User: What surface does this 90-residue minibinder cover on its target, a DUF433 domain-containing protein from Cyanophyceae?

Target: MKLEDYFTFLSADDIRIRGTRVGIETILYEYIYNHQSPEAIANIYTNLSLEQIYATILYFLHNQQSVTQYMIDWLNYCQESEKQQIENPPNYVIRLRQIKAEREMITR

Starting binder: MSPIEELIEYAANLPENVSQEEFLDYLLKKGEEIVEAEATVEELDKLEERLEQIGRETFAGKQPSISNNLSPMVKLLKEIAEIREAEEAQ

Predicted structure:
């Protein structure tokens, strides 16, 4: 059984744990940046086995340059998505802010 | 079924390629319905916990626009509920 058999390689920027929708970035974010042990990650992501989590970490360790770039690209995508939401708030945000402001005026 | 339960079920069944326009329109409708139902801060705390769990299992990392909308929506809803509950407590 090869290490790559634990994953589905949909594209260069979309590598998922086989049989799940969970991308390796989700696990590696917890491991690399939040300093969570594999056991702690398994307690958070109860649909994943400890074996799947260790395989993901091992894949990172064996492929550090490419996986680090994968993580950087993913983090940039998440940041850009958040920035767009802040700069161009959707109608539900505008509506809920209006409701809040109206209630604050009533309760003053 | 309450608007909170409807939102939970909707989030749990979101397809990977949901239309962002359809999603955002749904949130507008549900946000108004949850306010009209006078959802409590306690109920909205539970909603937040349920949506965070659903996000981890279904759309974590792959659809950041979904996560970037559900969390701020619940935060705004909680702020509105806090104002009403403070008024009621006098």
């Amino acid at each position: 059984m090869k290490l790559e058999d634990y994953f589905t390689f949909l594209s260069a920027d979309d590598i998922r744990i086989r049989g799940t929708r969970v991308g390796i970035e989700t696990i590696l974010y917890e491991y690399i940046y939040n300093h969570q042990s594999p056991e702690a990650i398994a307690n958070i992501y109860t649909n994943l086995s400890l074996e799947q989590i260790y395989a993901t970490i091992l894949y990172f360790l064996h492929n550090q340059q490419s996986v680090t770039q994968y993580m950087i690209d993913w983090l940039n995508y998440c940041q850009e998505s958040e920035k767009q939401q802040i700069e161009n708030p959707p109608n539900y945000v505008i509506r809920l802010r209006q409701i809040k402001a109206e209630r604050e005026m009533i309760t003053r | 079924m309450s608007p909170i339960e409807e939102l939970i079920e909707y989030a749990a069944n979101l397809p990977e390629n949901v239309s962002q326009e359809e999603f955002l329109d749904y949130l507008l409708k549900k946000g108004e319905e949850i306010v009209e139902a006078e959802a409590t801060v306690e109920e909205l705390d539970k909603l937040e916990e349920r949506l965070e769990q659903i996000g981890r299992e279904t759309f974590a990392g792959k659809q950041p626009s979904i996560s970037n909308n559900l969390s701020p929506m619940v935060k705004l809803l909680k702020e509105i509920a806090e104002i009403r509950e403070a008024e009621e407590a006098q």

Advisor: It covers a helical stretch of the target from Trp74 to Thr107, a charged patch around Asp14, Arg16 and Glu25, and Ile44 and Tyr45. All structures and binding outcomes here are computed from modelled interfaces, not measured.

User: The first mutant changes binder glycine 61 to lysine, proline 64 to phenylalanine, methionine 73 to valine and isoleucine 83 to glutamine. On the target, these respectively touch Trp74; Tyr77, Cys78 and Ser81; Tyr92; and Arg103, Glu104 and Thr107. Could this boost binding?

Advisor: No, predicted binding falls sharply. No reliable bound arrangement emerges, so no single mutation can be blamed.

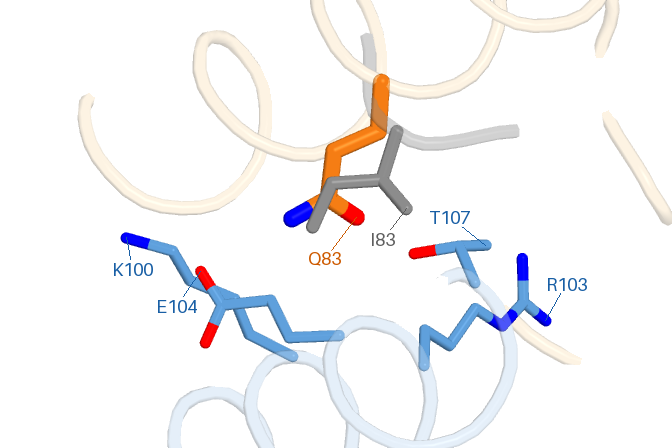
Isoleucine 83 to glutamine, overlaid on the earlier pose near target Lys100, Arg103, Glu104 and Thr107, with the old side chain gray, the new orange and target residues blue. Throughout, dashed lines are the polar contacts of just the one model drawn; the text follows the consensus of the predictions, so the two can differ.

User: Assume we change leucine 14 to tyrosine, valine 35 to glutamate, asparagine 68 to lysine and leucine 76 to valine. The first two only graze the target, Asn68 meets target Ser81 and Glu82, and Leu76 rests on target Val93 and Leu96. Is binding predicted to drop?

Advisor: Yes, it's predicted to drop steeply. Binder Glu35 gains a salt bridge to target Arg103, and Tyr14 a backbone hydrogen bond to target Arg21. But Lys68 trades its partners for target Gln85, and Val76 shifts from target Val93 to Arg97. Those helix 4 losses may outweigh the gains.

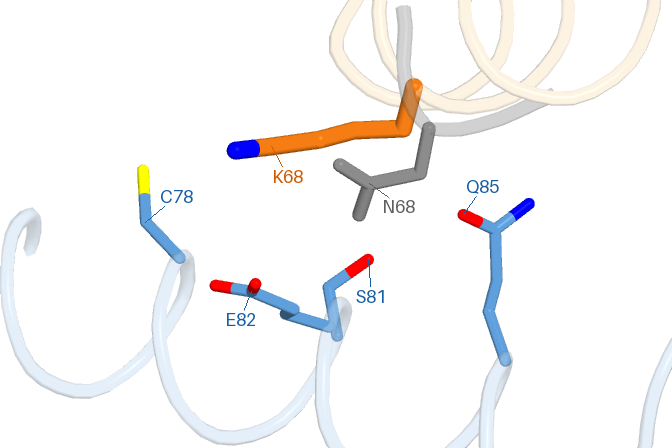
Asparagine 68 to lysine, near target Cys78, Ser81, Glu82 and Gln85.

User: In binder helix 4, Ser65 brushes target Ser81 and Met73 lies against target Tyr92. Is changing serine 65 to aspartate and methionine 73 to phenylalanine a downgrade?

Advisor: No, it's a predicted upgrade and becomes the incumbent, the design that further mutations build on. Asp65 makes backbone hydrogen bonds with target Ser81 and Gln85, while Phe73 reaches both Tyr92 and Leu96 on the target. The ring plausibly covers that hydrophobic patch better, though either mutation could be responsible.

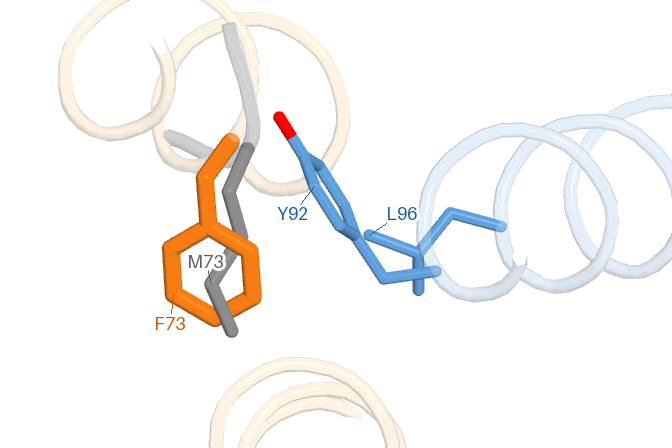
Methionine 73 to phenylalanine, near target Tyr92 and Leu96.

User: I'm considering ordering glutamate 16 to aspartate, glutamate 32 to leucine, glutamine 63 to asparagine and proline 72 to glutamate together. Glu16 pairs with target Arg16 and Arg21, and Glu32 with target Arg95. Gln63 skims target Arg21, and Pro72 target Tyr92. Better or worse?

Advisor: Better; predicted binding improves, and all four carry forward. Asp16 keeps both salt bridges and Glu72 adds one to target Arg97, while Leu32 gives up its bridge and Asn63 has no lasting contact. The new charge pair may help, but its effect isn't isolated.

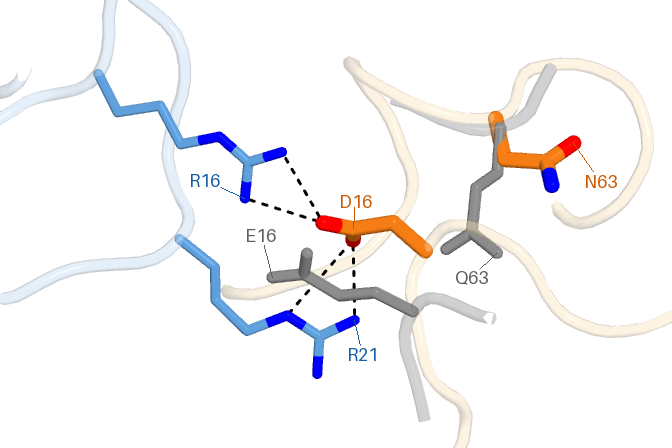
Glutamate 16 to aspartate and glutamine 63 to asparagine, near target Arg16 and Arg21.

User: Binder Lys62, in helix 3, forms salt bridges with target Asp14 and Glu25, beside the target's positive Arg16. Could changing lysine 62 to arginine boost binding?

Advisor: No, binding is predicted to weaken. Arginine keeps both bridges but packs against target Asp14 instead of Arg16. Charge alone seems insufficient, and lysine's smaller tip may fit better.

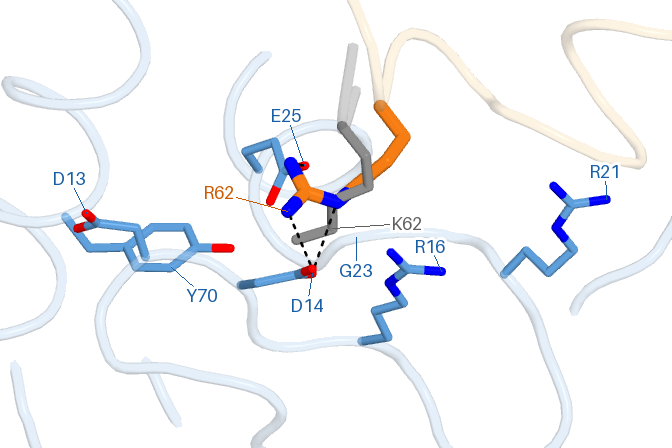
Lysine 62 to arginine, near target Asp14, Arg16 and Glu25.

User: Assume we change lysine 62 to leucine and glutamate 72 to tyrosine. The former bridges those same target acids, the latter target Arg97. Is binding predicted to drop?

Advisor: Yes, the predicted drop is large. Leu62 hardly reaches the target, and neighbouring Gly61 loses its bond to target Trp74. Tyr72 touches target Val93 and hydrogen-bonds to Arg97, which probably cannot make up for the salt bridges lost at both positions.

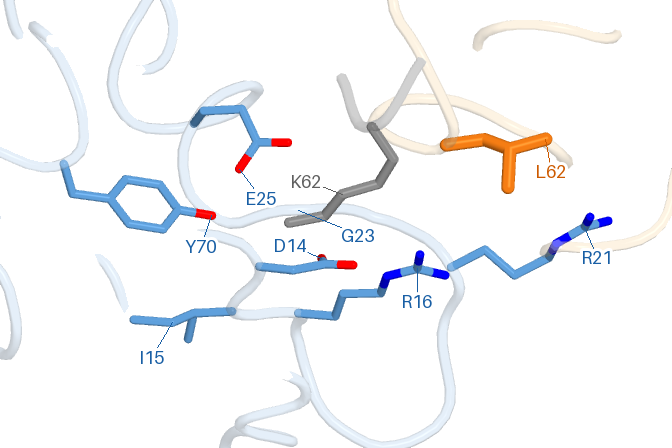
Lysine 62 to leucine, near target Asp14, Arg16, Arg21 and Glu25.

User: In a binder loop, Leu14 has a backbone hydrogen bond with target Arg21, and Asp16 pairs with target Arg16 and Arg21. Should changing leucine 14 to valine and aspartate 16 to serine count as a downgrade?

Advisor: Yes, a severe predicted downgrade. Neither new residue holds a steady contact. Serine has no charge to attract the arginines, which may release the loop, although valine could contribute too.

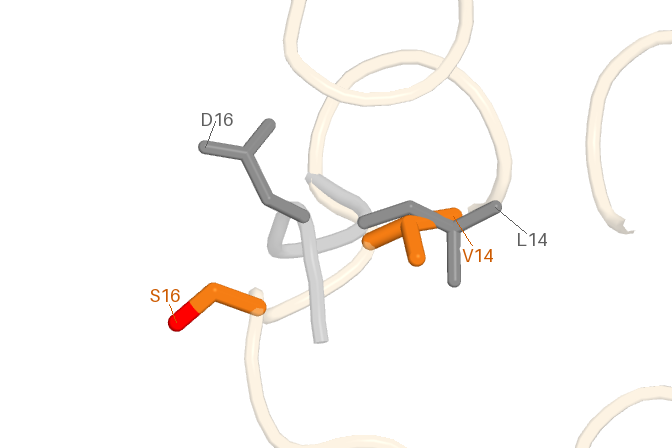
Aspartate 16 to serine and leucine 14 to valine, with the old binder overlaid on the new pose.

User: Binder Arg56, in helix 3, hydrogen-bonds to the backbone of target Ile44 and leans on Tyr45 beside it. If I order arginine 56 to tyrosine, is binding better or worse?

Advisor: Worse; predicted binding drops. Tyrosine lies against both residues but lacks that hydrogen bond, suggesting that packing is a poor substitute here.

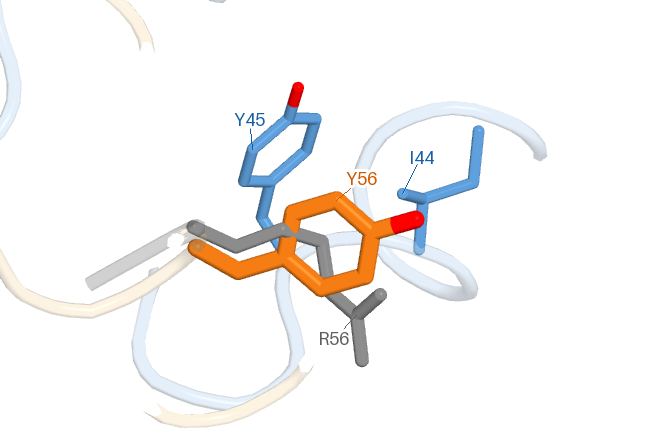
Arginine 56 to tyrosine, near target Ile44 and Tyr45.

User: Near the binder's end, Glu87 touches target Thr107. Could changing glutamate 87 to alanine strengthen binding?

Advisor: No, it's expected to weaken binding. Alanine still touches Thr107, and binder Ile83 now does too, so the contacts don't explain the loss.

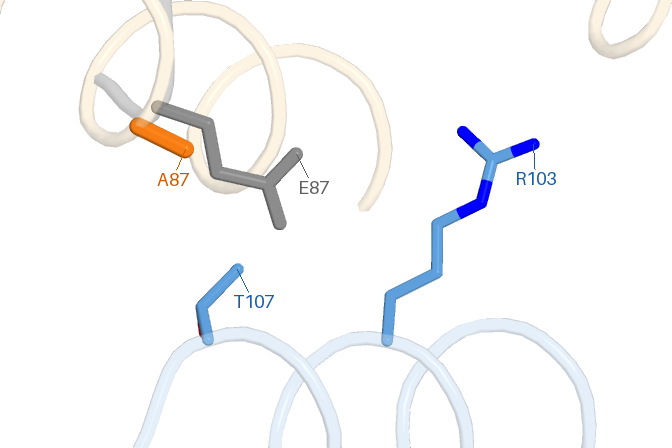
Glutamate 87 to alanine, near target Arg103 and Thr107.

User: Assume we change glycine 31 to alanine and phenylalanine 73 to tryptophan. Gly31, in helix 2, grazes target Leu96, while Phe73 covers target Tyr92 and Leu96. Is binding predicted to drop?

Advisor: No, it's predicted to stay level, and the incumbent stays. Ala31 picks up Leu96 while Trp73 keeps only Tyr92, so gain and loss may cancel.

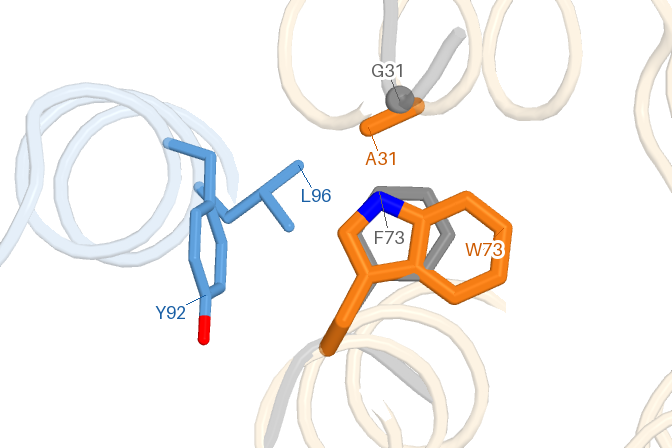
Phenylalanine 73 to tryptophan and glycine 31 to alanine, near target Tyr92 and Leu96.

User: Binder Phe59, in helix 3, makes only glancing contact with target Arg21. Is phenylalanine 59 to serine a downgrade?

Advisor: Yes, a predicted downgrade. Ser59 gains a hydrogen bond between its backbone and Arg21's, but binder Lys62 loses contact with target Arg16. The ring may help hold this part of the binder in shape.

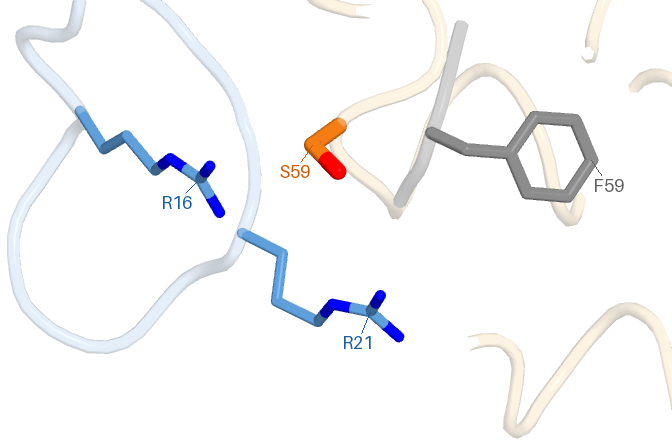
Phenylalanine 59 to serine, near target Arg16 and Arg21.

User: Binder Asp65 now hydrogen-bonds to target Ser81. I'm weighing an order for aspartate 65 to glycine. Does it bind better or worse?

Advisor: Better; predicted binding improves, making this the incumbent. Gly65 bonds to Ser81 through the backbone, while binder Pro64 loses its contact there. Removing the side chain may relieve crowding or the cost of partly burying a charge, but the contacts don't settle it.

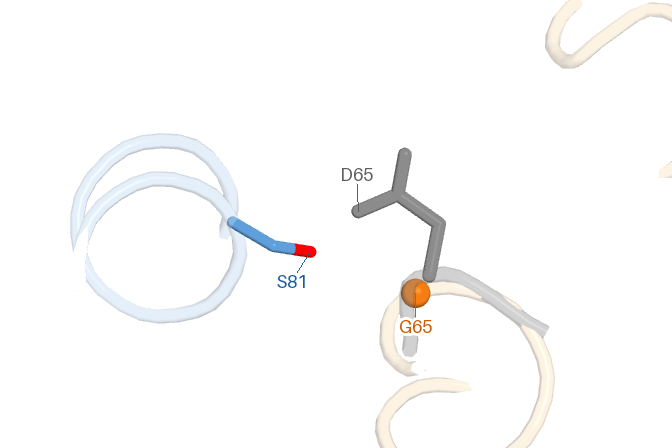
Aspartate 65 to glycine, near target Ser81.

User: In this incumbent, Glu87 still rests on target Thr107. Could glutamate 87 to alanine boost binding here?

Advisor: No, predicted binding stays about level, so glutamate remains. Alanine keeps the contact, though binder Gly65 loses its bond to target Ser81. The earlier penalty may depend on the surrounding design.

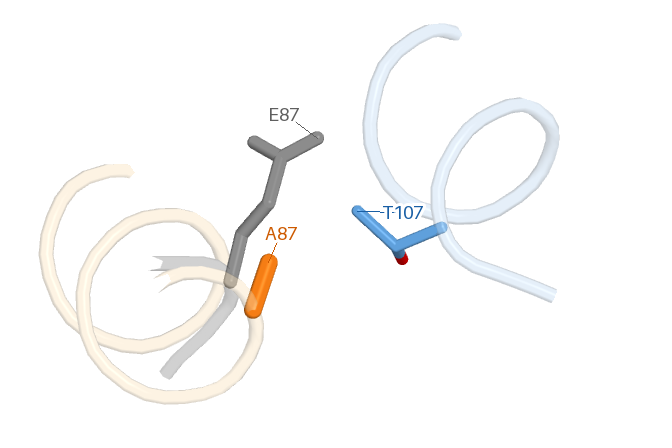
Glutamate 87 to alanine, near target Thr107.

User: Assume we combine phenylalanine 59 to serine with glycine 61 to lysine. Phe59 skims target Arg21, and Gly61 has a backbone hydrogen bond with target Trp74. Is binding predicted to drop?

Advisor: Yes, it's predicted to drop heavily. Ser59 only brushes the target, Lys61 has no stable partner, and binder Lys62 again leaves target Arg16. Serine alone costs less on the previous incumbent, suggesting that lysine adds harm, perhaps because only a tiny residue lets the backbone approach Trp74.

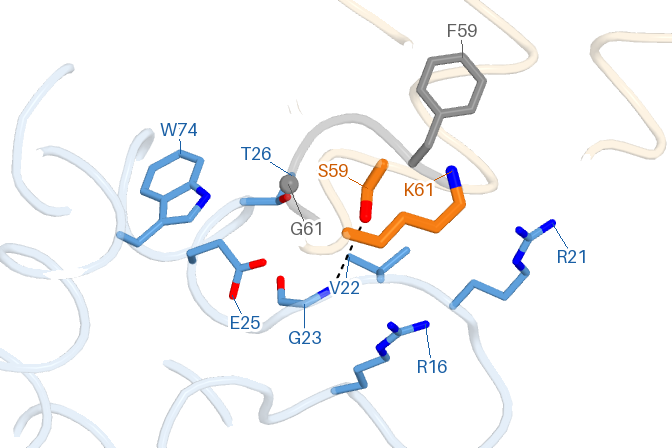
Glycine 61 to lysine and phenylalanine 59 to serine, near target Arg21, Val22, Gly23 and Trp74.

User: Take threonine 58 to asparagine, lysine 62 to phenylalanine, asparagine 69 to histidine and arginine 84 to tyrosine. On the target, these respectively meet Arg21; Asp14, Arg16, Glu25 and Tyr70; Tyr92; and the like-charged Arg103. Is this a downgrade?

Advisor: Yes, a large predicted downgrade. Asn58 makes a backbone hydrogen bond with target Arg21, His69 adds target Gln85 and Pro90, and Tyr84 settles against target Arg103. Phe62, however, merely touches target Asp14. Losing both salt bridges is a plausible cause, though the other mutations may share the blame.

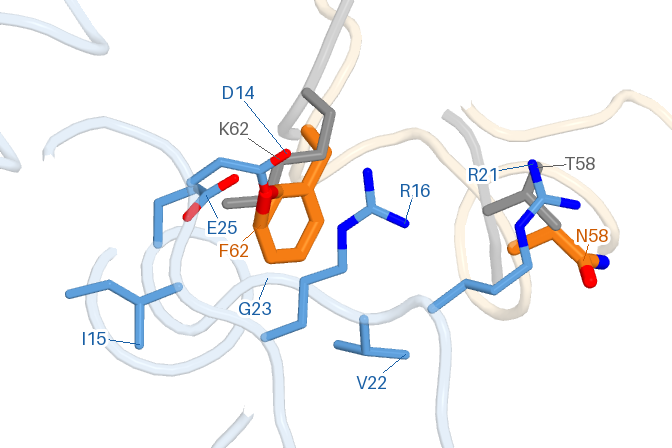
Lysine 62 to phenylalanine and threonine 58 to asparagine, near target Asp14, Arg16, Arg21 and Glu25.

User: The incumbent's Lys62 bridges target Asp14 and Glu25 and hydrogen-bonds to target Tyr70. If I order lysine 62 to arginine on this design, is it better or worse?

Advisor: Worse; predicted binding drops again. Arginine keeps the bridges and reaches the backbone of target Asp13, but loses the Tyr70 bond and the packing against target Arg16 and Glu25. Shape again seems to matter alongside charge.

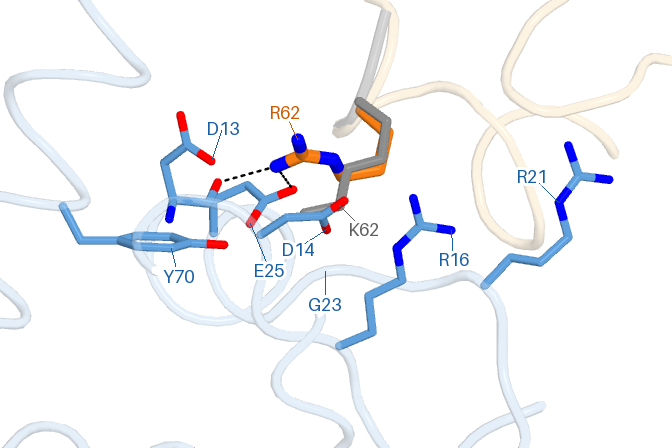
Lysine 62 to arginine, near target Asp13, Asp14, Arg16, Glu25 and Tyr70.

User: Which design comes out best overall?

Advisor: The incumbent, which is predicted to bind far better than the start: MSPIEELIEYAANLPDNVSQEEFLDYLLKKGLEIVEAEATVEELDKLEERLEQIGRETFAGKNPGISNNLSEFVKLLKEIAEIREAEEAQ

Its net mutations are glutamate 16 to aspartate, glutamate 32 to leucine, glutamine 63 to asparagine, serine 65 to glycine, proline 72 to glutamate and methionine 73 to phenylalanine.

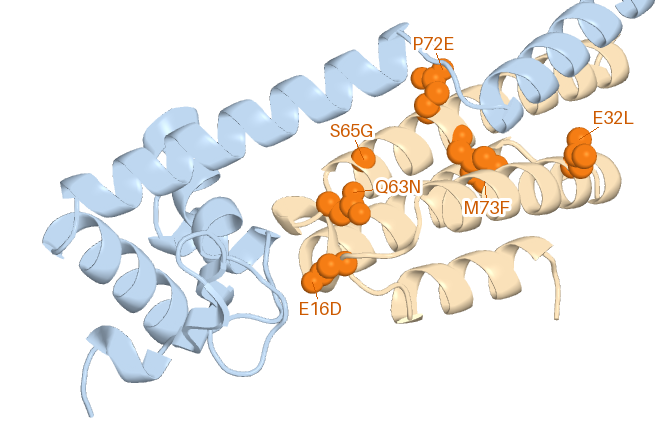
The final complex, with the target pale blue, the binder pale orange and side chains that differ from the start as orange spheres.

User: What does this target want from a binder?

Advisor: At the charged patch, the predictions favor lysine at binder position 62 for target Asp14 and Glu25, and an acid at 16 for target Arg16 and Arg21. They also favor keeping binder Arg56 for the backbone of target Ile44, Gly61 for target Trp74, and Phe59 despite its scant contact.

Along the target's helices, they favor hydrophobic cover of the Tyr92 and Leu96 surface, supplied by binder Phe73, Ile80 and leucines 24, 27, 28, 76 and 77. Around it, binder Asn69 bonds to target Tyr92, Gly65 suits target Ser81, and Glu72 pairs with target Arg97. Apart from Gly65, these preferences rest on modelled contacts or grouped mutations.

The predictions argue against replacing binder Lys62, even with arginine, putting lysine at 61, or stripping the loop contacts at 14 and 16. Extra contacts alone are no guide, since several mutants gain them and are still predicted to bind more weakly.